User: What surface of the ribonuclease VapC does this 73-residue minibinder cover?

Target: MKLLLDTNVISDARLKRSSALMSWLAGQEIGNLALSVITMLELERGVRRKERTDSSGARPLRLWLEQDVRPMFEGRLLPVDEPTAITAAGLHIPDPLPEMDALIASTAIVRDLVLVTRNVRDFQRTGVRLLNPWESAS

Starting binder: PFEKRPGESLEARLDRVLRKQFRGPLEDDAFFVDLMELKAAKYEARPPRSEADAENRAFYRALRDRLRARLAA

Computed backbone of the complex, before any changes:
């Protein structure tokens, strides 16, 4: 397990918006890919939001989350444990960042993972190792 | 998970992954169907670099073929 995928990686992959992202994912060993429980929170929240406003249009999204994402990452959904929470607290000093970003970045730091994200600027000051697969086309 | 278990045959690994990851009806443009097509293609584009690599090549080819057969039915 070497790579922590942020929420946008999974969302954009579902929509197939980037051939570079899809090709990069296809080249990875699936067992090296992990998600944070924070990503699961964000995906579940997005699905519930869609279900409230358009229940029939939300069915493919619910099926994707339950039948594609959860099975693929079984055993590789990383919790926010005490070391992660303590690390995240330190990321807010001297300057705070969005809470969810701090928790995701600290998960990668504690577990010695590379954070895979589209927007490296959001995480630059955290010191986490970063990879942008939208720019590493194959 | 997709990883081979100790002593697991290709067919047992294939059956396990199909039951776990590809349970219910498939859609032609499903994300994971397209991902498996691309993975199989990447393995086919190069010679195997190890025994484990050769096993994965055979596995993803077989998985792609089984998914194609399901979609054609």
């Amino acid at each position: 397990m070497k790579l922590l995928l942020d929420t946008n990686v999974i969302s954009d992959a579902r929509l197939k918006r980037s051939s570079a992202l899809m090709s990069w994912l296809a080249g990875q060993e699936i067992g090296n890919l992990a998600l944070s429980v924070i990503t699961m929170l964000e995906l579940e929240r997005g699905v519930r939001r869609k279900e409230r406003t358009d229940s029939s249009g939300a069915r493919p999204l619910r099926l994707w989350l339950e039948q594609d994402v959860r099975p693929m990452f079984e055993g590789r959904l990383l919790p926010v444990d005490e070391p992660t929470a303590i690390t995240a607290a330190g990321l807010h000093i001297p300057d705070p960042l969005p809470e969810m970003d701090a928790l995701i970045a600290s998960t990668a730091i504690v577990r010695d993972l590379v954070l895979v994200t589209r927007n490296v600027r959001d995480f630059q000051r955290t010191g986490v190792r970063l990879l942008n697969p939208w720019e590493s086309a194959s | 998970p997709f990883e081979k278990r100790p002593g697991e045959s290709l067919e047992a690994r294939l059956d396990r992954v199909l039951r776990k990851q590809f349970r219910g009806p498939l859609e032609d443009d499903a994300f994971f169907v397209d991902l498996m097509e691309l993975k199989a293609a990447k393995y086919e584009a190069r010679p195997p670099r190890s025994e484990a690599d050769a096993e994965n090549r055979a596995f993803y080819r077989a998985l792609r073929d089984r998914l194609r057969a399901r979609l054609a039915a």

Model: It covers a mostly helical patch, where the target's nonpolar A13, M22, L25, A26, I30 and M72 lie beside charged residues such as K16 and D68. The binder meets it mainly through helix 2. None of these binders has been made or assayed, so structures and outcomes alike are predictions.

User: Call the best binder at each point the parent. Does the binder mutation Q21->M help, hurt or make no difference?

Model: It hurts predicted binding badly. Q21, in helix 1, hydrogen-bonds to the backbone of target D68 and M72 and rests against P71 and M72. Methionine has no amide to make those bonds, which may be why the mutant has no reliable docked position.

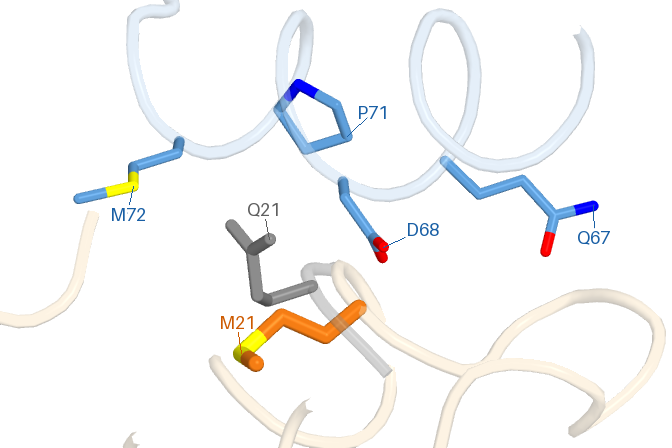
Q21->M is overlaid on the parent's pose, with the old side chain gray, the new one orange and target Q67, D68, P71 and M72 blue. Only one of the repeated predictions is pictured each time, with dashes for its possible hydrogen bonds; the text goes by what most predictions agree on, which may be fewer bonds.

User: Is the mutant with A30->S and F31->W worse at binding than the parent?

Model: No, it is predicted to be better, and it becomes the parent. In helix 2, F31 contacts target A13, R14, M22 and L25. Tryptophan keeps the first two and exchanges the others for K16 and W64, while position 30 only grazes target K16 either way. The larger ring plausibly explains the gain, though neither mutation appears alone. The gain comes despite binder K20 losing its salt bridge to target E74 and binder F32 losing contact with target D68.

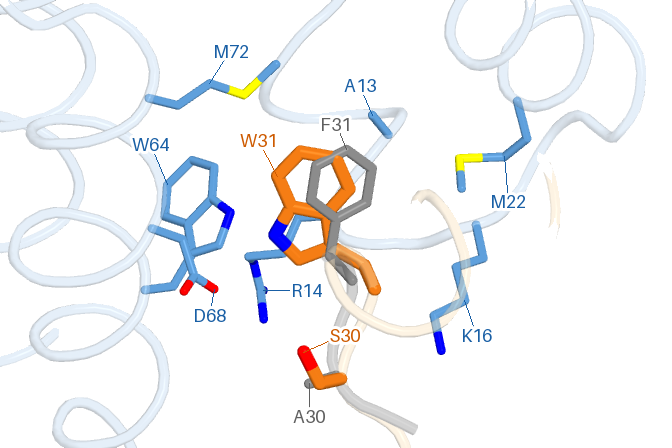
F31->W and A30->S are shown with target A13, R14, K16, M22 and W64.

User: How would you describe the impact of D34->S with K39->R?

Model: Strongly negative, by prediction. In helix 2, D34 forms a salt bridge with target K16, while K39 hydrogen-bonds to the backbone of target A26 and Q28 and lies against A26 and I30. The mutant cannot be placed with confidence. Serine removes a charge and arginine enlarges a charged tip, so either or both could be responsible.

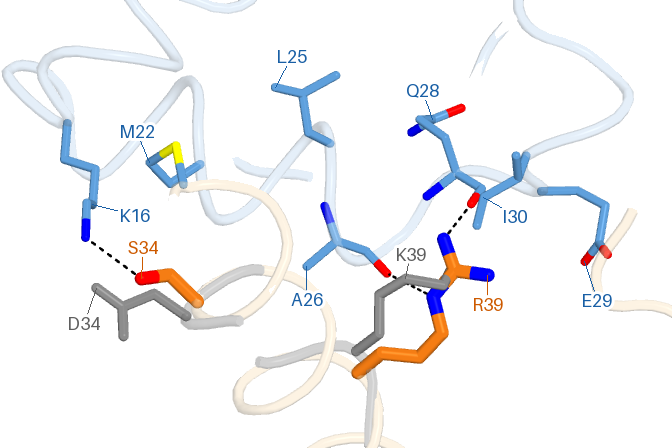
K39->R and D34->S are shown with target K16, A26, Q28 and I30.

User: Does K39->V strengthen the binder's hold?

Model: No, predicted binding gets weaker. Valine still touches target A26 but loses I30 and the backbone hydrogen bonds, as expected of a short side chain without an amino group. A new contact between binder W31 and target D68 apparently does not compensate.

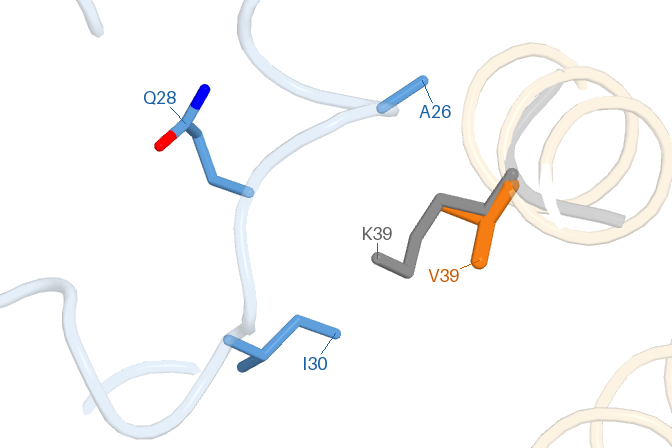
K39->V is shown with target A26, Q28 and I30.

User: Rate R23->G with L38->F: helpful, harmful or neutral?

Model: Very harmful, as modelled. Binder R23 sits in a loop with no lasting target contact, while L38, in helix 2, leans on target M22 and A26. No convincing complex emerges for the mutant. The ring might crowd that surface, or glycine might loosen the loop, but the two effects cannot be separated.

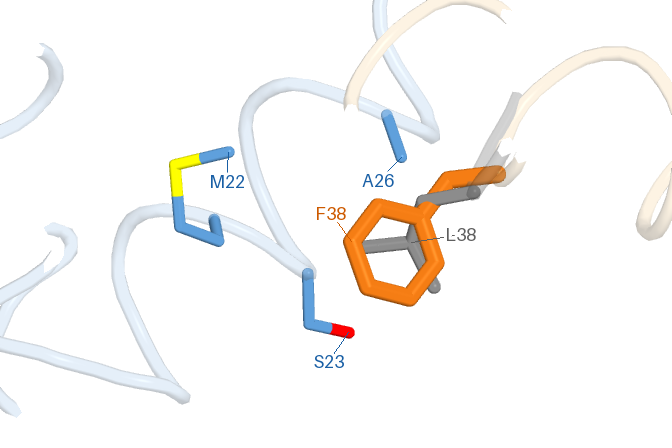
L38->F is shown with target M22, S23 and A26.

User: Is the A52->R mutant a worse binder than the parent?

Model: No, it is predicted to be about equivalent, and the parent stays. A52, in helix 3, has no consistent target contact. Arginine forms a salt bridge with target E29, and binder W31 and F32 gain contact with target D68. The contacts do not explain why these additions bring no clear benefit.

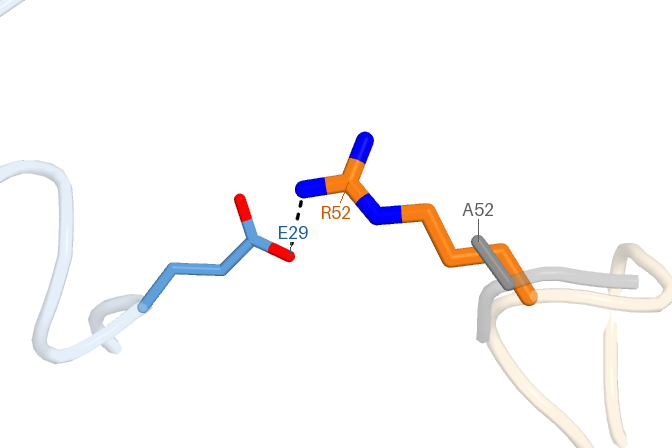
A52->R is shown with target E29.

User: What impact does K42->L have on binding?

Model: A negative one, the prediction says. K42, in helix 2, hydrogen-bonds to target S23 and lies along S23, A26 and G27. Leucine keeps only A26, suggesting that lysine's reach and polar tip matter. Binder W31 also loses target K16, although binder P1 and F32 pick up target R76 and D68, respectively.

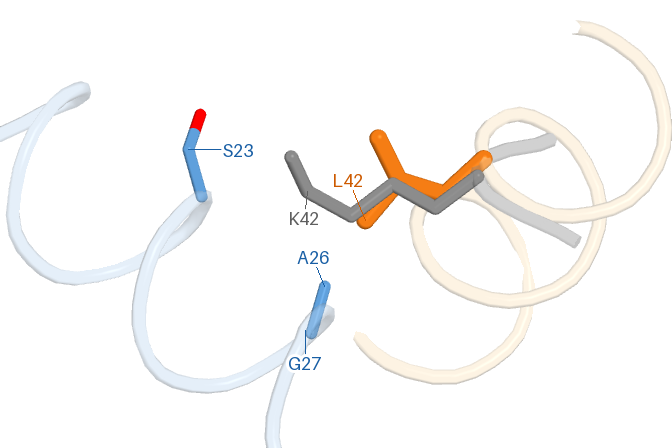
K42->L is shown with target S23, A26 and G27.

User: Does F32->R tighten the grip on the target?

Model: No, the modelled grip weakens. F32, in helix 2, rests on target M72. Arginine keeps that contact and adds a salt bridge to target D68 and hydrogen bonds to the backbone of Q67 and D68. Meanwhile, a hydrogen bond from binder Q21 shifts from the backbone of target D68 to P71, and binder W31 trades target K16 for D68. Those shifts, or the cost of partly burying a charge, may outweigh the new bonds.

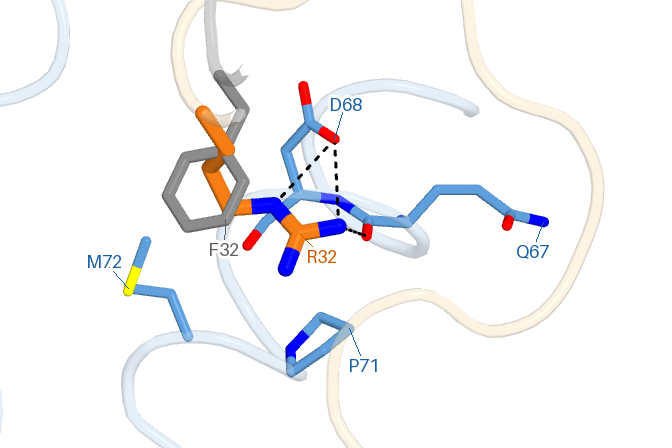
F32->R is shown with target Q67, D68, P71 and M72.

User: Does D34->A help, hurt or leave things level?

Model: It hurts greatly in the prediction. Alanine cannot make aspartate's salt bridge to target K16, and the binder's placement becomes uncertain. As a single mutation, this points to the importance of that charge pair, consistent with the earlier mutant carrying D34->S.

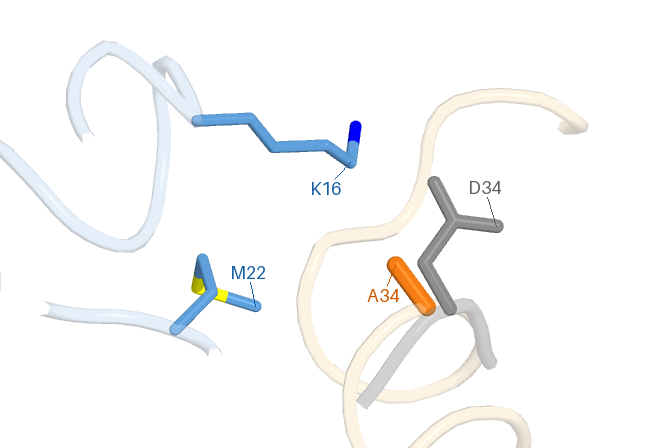
D34->A is shown with target K16 and M22.

User: Does the F32->L mutant bind worse than the parent?

Model: No, it is predicted to bind far better, and it is the new parent. Leucine keeps phenylalanine's contact with target M72 and adds D68. Binder W31 also gains target D68, and binder P1 gains target M72. A smaller nonpolar side chain may let helix 2 settle more snugly, without the charge that arginine brings.

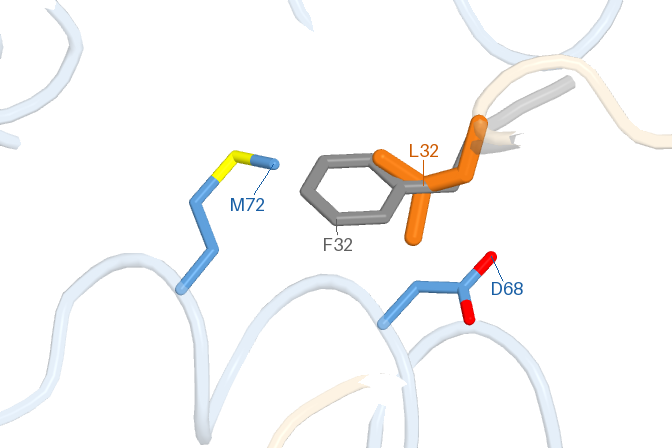
F32->L is shown with target D68 and M72.

User: How would you describe the effect of D29->Y?

Model: Negative, going by the prediction. D29, in helix 2, hydrogen-bonds through its own backbone to target K16. With tyrosine, that bond is gone and the residue only brushes target Q67 and D68. Binder W31 also loses target W64, so the bulky ring may disturb the local fit for little return.

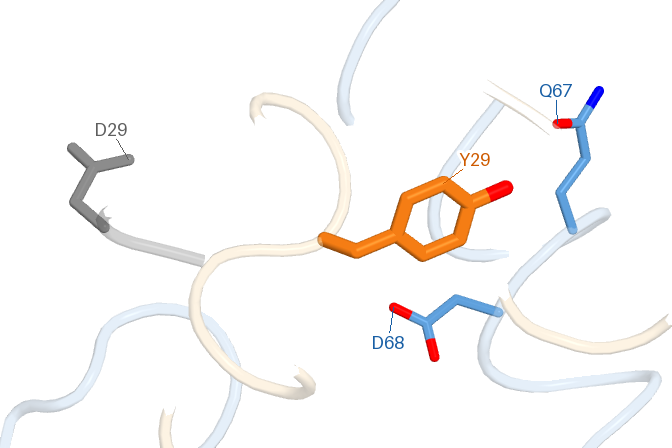
D29->Y is shown with target Q67 and D68, with the parent overlaid on the mutant's pose.

User: Do W31->Y and K42->L together strengthen binding?

Model: No, binding is expected to be far weaker. In this parent, W31 nestles among target A13, R14, K16, W64, D68 and M72 and hydrogen-bonds to D68, while binder K42 bonds to target S23. The mutant has no trustworthy bound structure. K42->L is unfavorable alone in the earlier parent, and the smaller tyrosine may add to the loss, but its share is unknown.

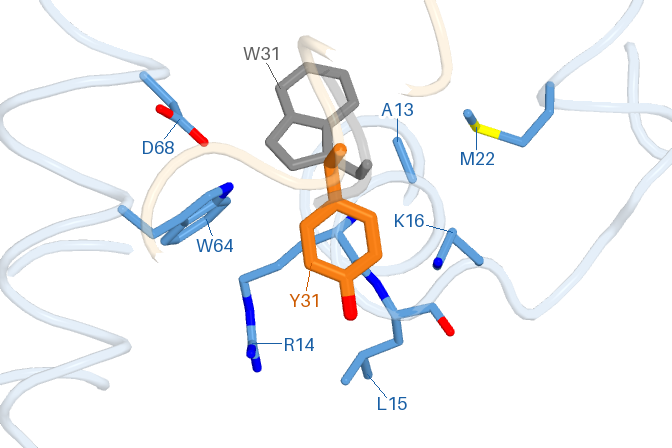
W31->Y is overlaid on the parent's pose, with target A13, R14, K16, W64 and D68.

User: How do you rate F2->L: a help, a hindrance or neutral?

Model: A hindrance to predicted binding. F2, in the binder's opening loop, touches both target I30 and M72. Leucine reaches only I30, so the ring's broader span seems useful here.

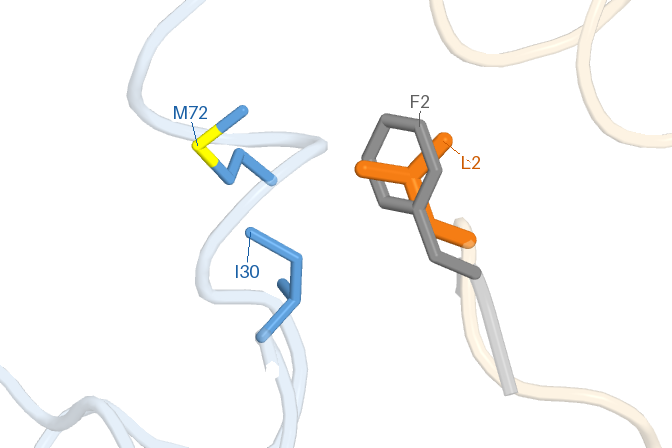
F2->L is shown with target I30 and M72.

User: Is K39->L worse for binding than the parent's lysine?

Model: Yes, it is computed to be far worse. Leucine offers a nonpolar surface, as lysine's stem does to target A26 and I30, but its side chain cannot hydrogen-bond to the backbone of A26 and Q28. That loss may explain why no dependable binding arrangement appears, though not why leucine fares worse than valine does in the earlier parent.

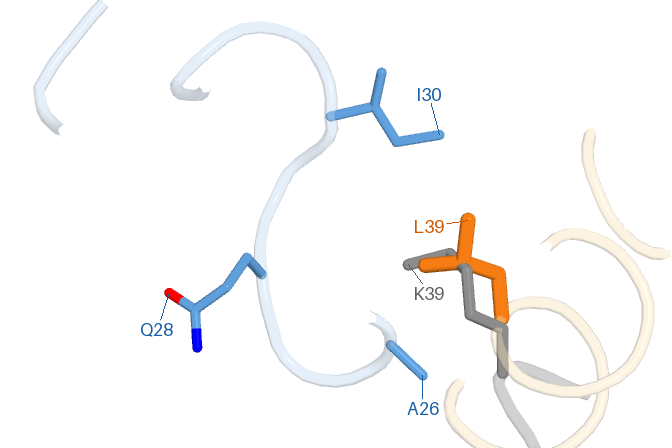
K39->L is shown with target A26, Q28 and I30.

User: And what is the impact of K39->E?

Model: Severely negative, as predicted. Lysine can donate hydrogen bonds to the backbone oxygens of target A26 and Q28, whereas glutamate presents negatively charged oxygens of its own. That mismatch is a likely cause, though the mutant's docking is too uncertain to read contacts from.

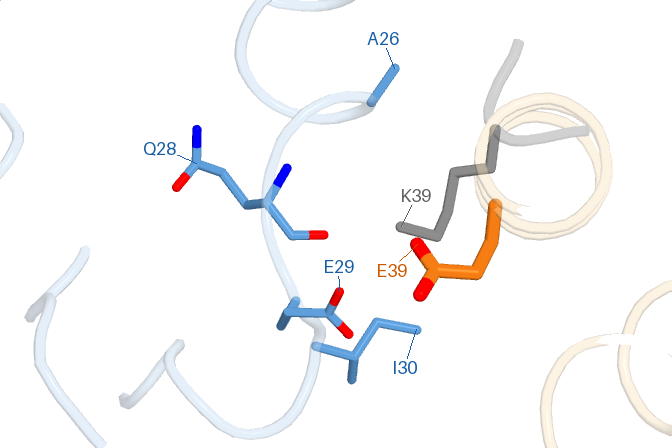
K39->E is shown with target A26, Q28, E29 and I30.

User: Does D29->H make the binder hold on more strongly?

Model: Yes, predicted binding strengthens, and this mutant becomes the parent. Position 29 exchanges its backbone hydrogen bond to target K16 for a hydrogen bond to target D68, while binder P1 loses target M72. Histidine removes a negative charge near an acidic partner. Tyrosine does that too but makes no such bond, so histidine's fit to target D68 probably matters.

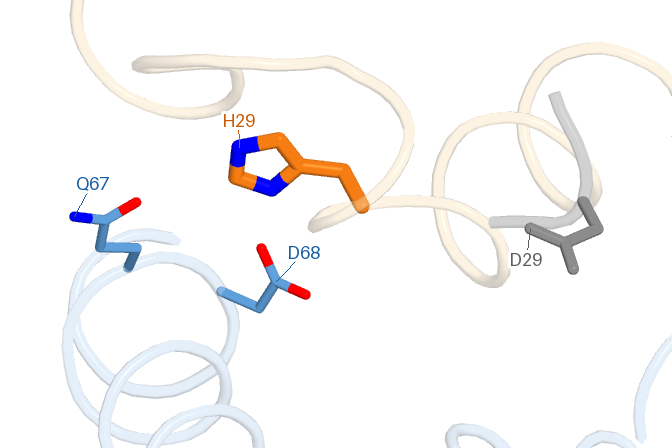
D29->H is shown with target Q67 and D68, with the previous parent overlaid on the mutant's pose.

User: Rate F2->L with K20->E: does the pair help, hurt or change nothing?

Model: It hurts modelled binding. Leucine again keeps target I30 and loses M72. K20, in helix 1, only skims target Q67, P71 and E74, and glutamate puts a like charge near E74. Binder P1 and H29 gain packing against target P71 and D68, respectively. Repulsion may contribute, but F2->L is already unfavorable alone, so the role of K20->E is unclear.

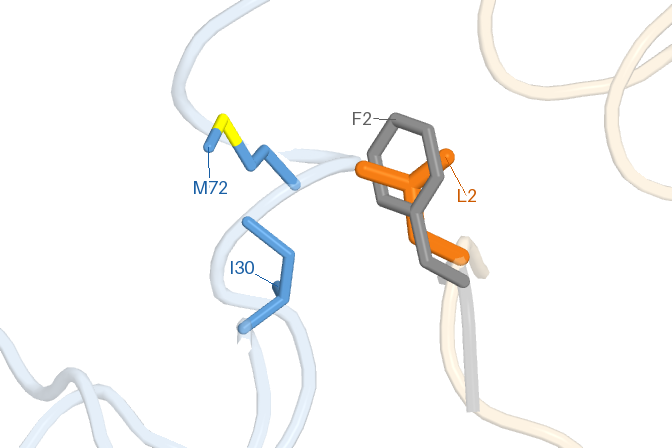
F2->L is shown beside target I30 and M72.

User: Which design ranks best overall?

Model: The one carrying A30->S, F31->W, F32->L and D29->H. It is predicted to bind far better than the start, with a confidently modelled interface.

Its sequence: PFEKRPGESLEARLDRVLRKQFRGPLEDHSWLVDLMELKAAKYEARPPRSEADAENRAFYRALRDRLRARLAA

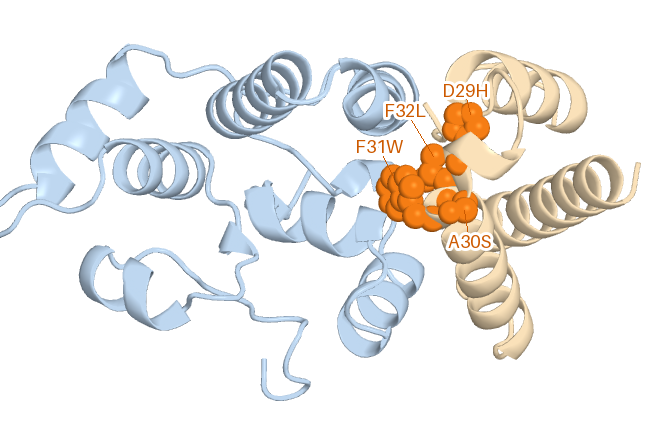
The whole final complex is shown with the target pale blue, the binder pale orange and the side chains that differ from the start as orange spheres.

User: So what does this target want from a binder?

Model: The predictions favor a helix with well-sized nonpolar side chains flanked by polar anchors. In helix 2, that means tryptophan at 31, reaching from target A13 to W64 and D68, and leucine at 32 against target D68 and M72. Binder L35, never varied, joins L38 in covering the surface around target M22.

The favored anchors are Q21 and K39 for the target's backbone, D34 for target K16, K42 for target S23 and H29 for target D68. In the binder's opening loop, an aromatic F2 spans target I30 and M72.

The predictions argue against making those anchors nonpolar, reversing the charge at 39, shrinking F2, or placing tyrosine at 29 or arginine at 32. Extra salt bridges at 32 and 52 bring no clear predicted gain, so the better prospect is to keep the anchors and refine the fit between them.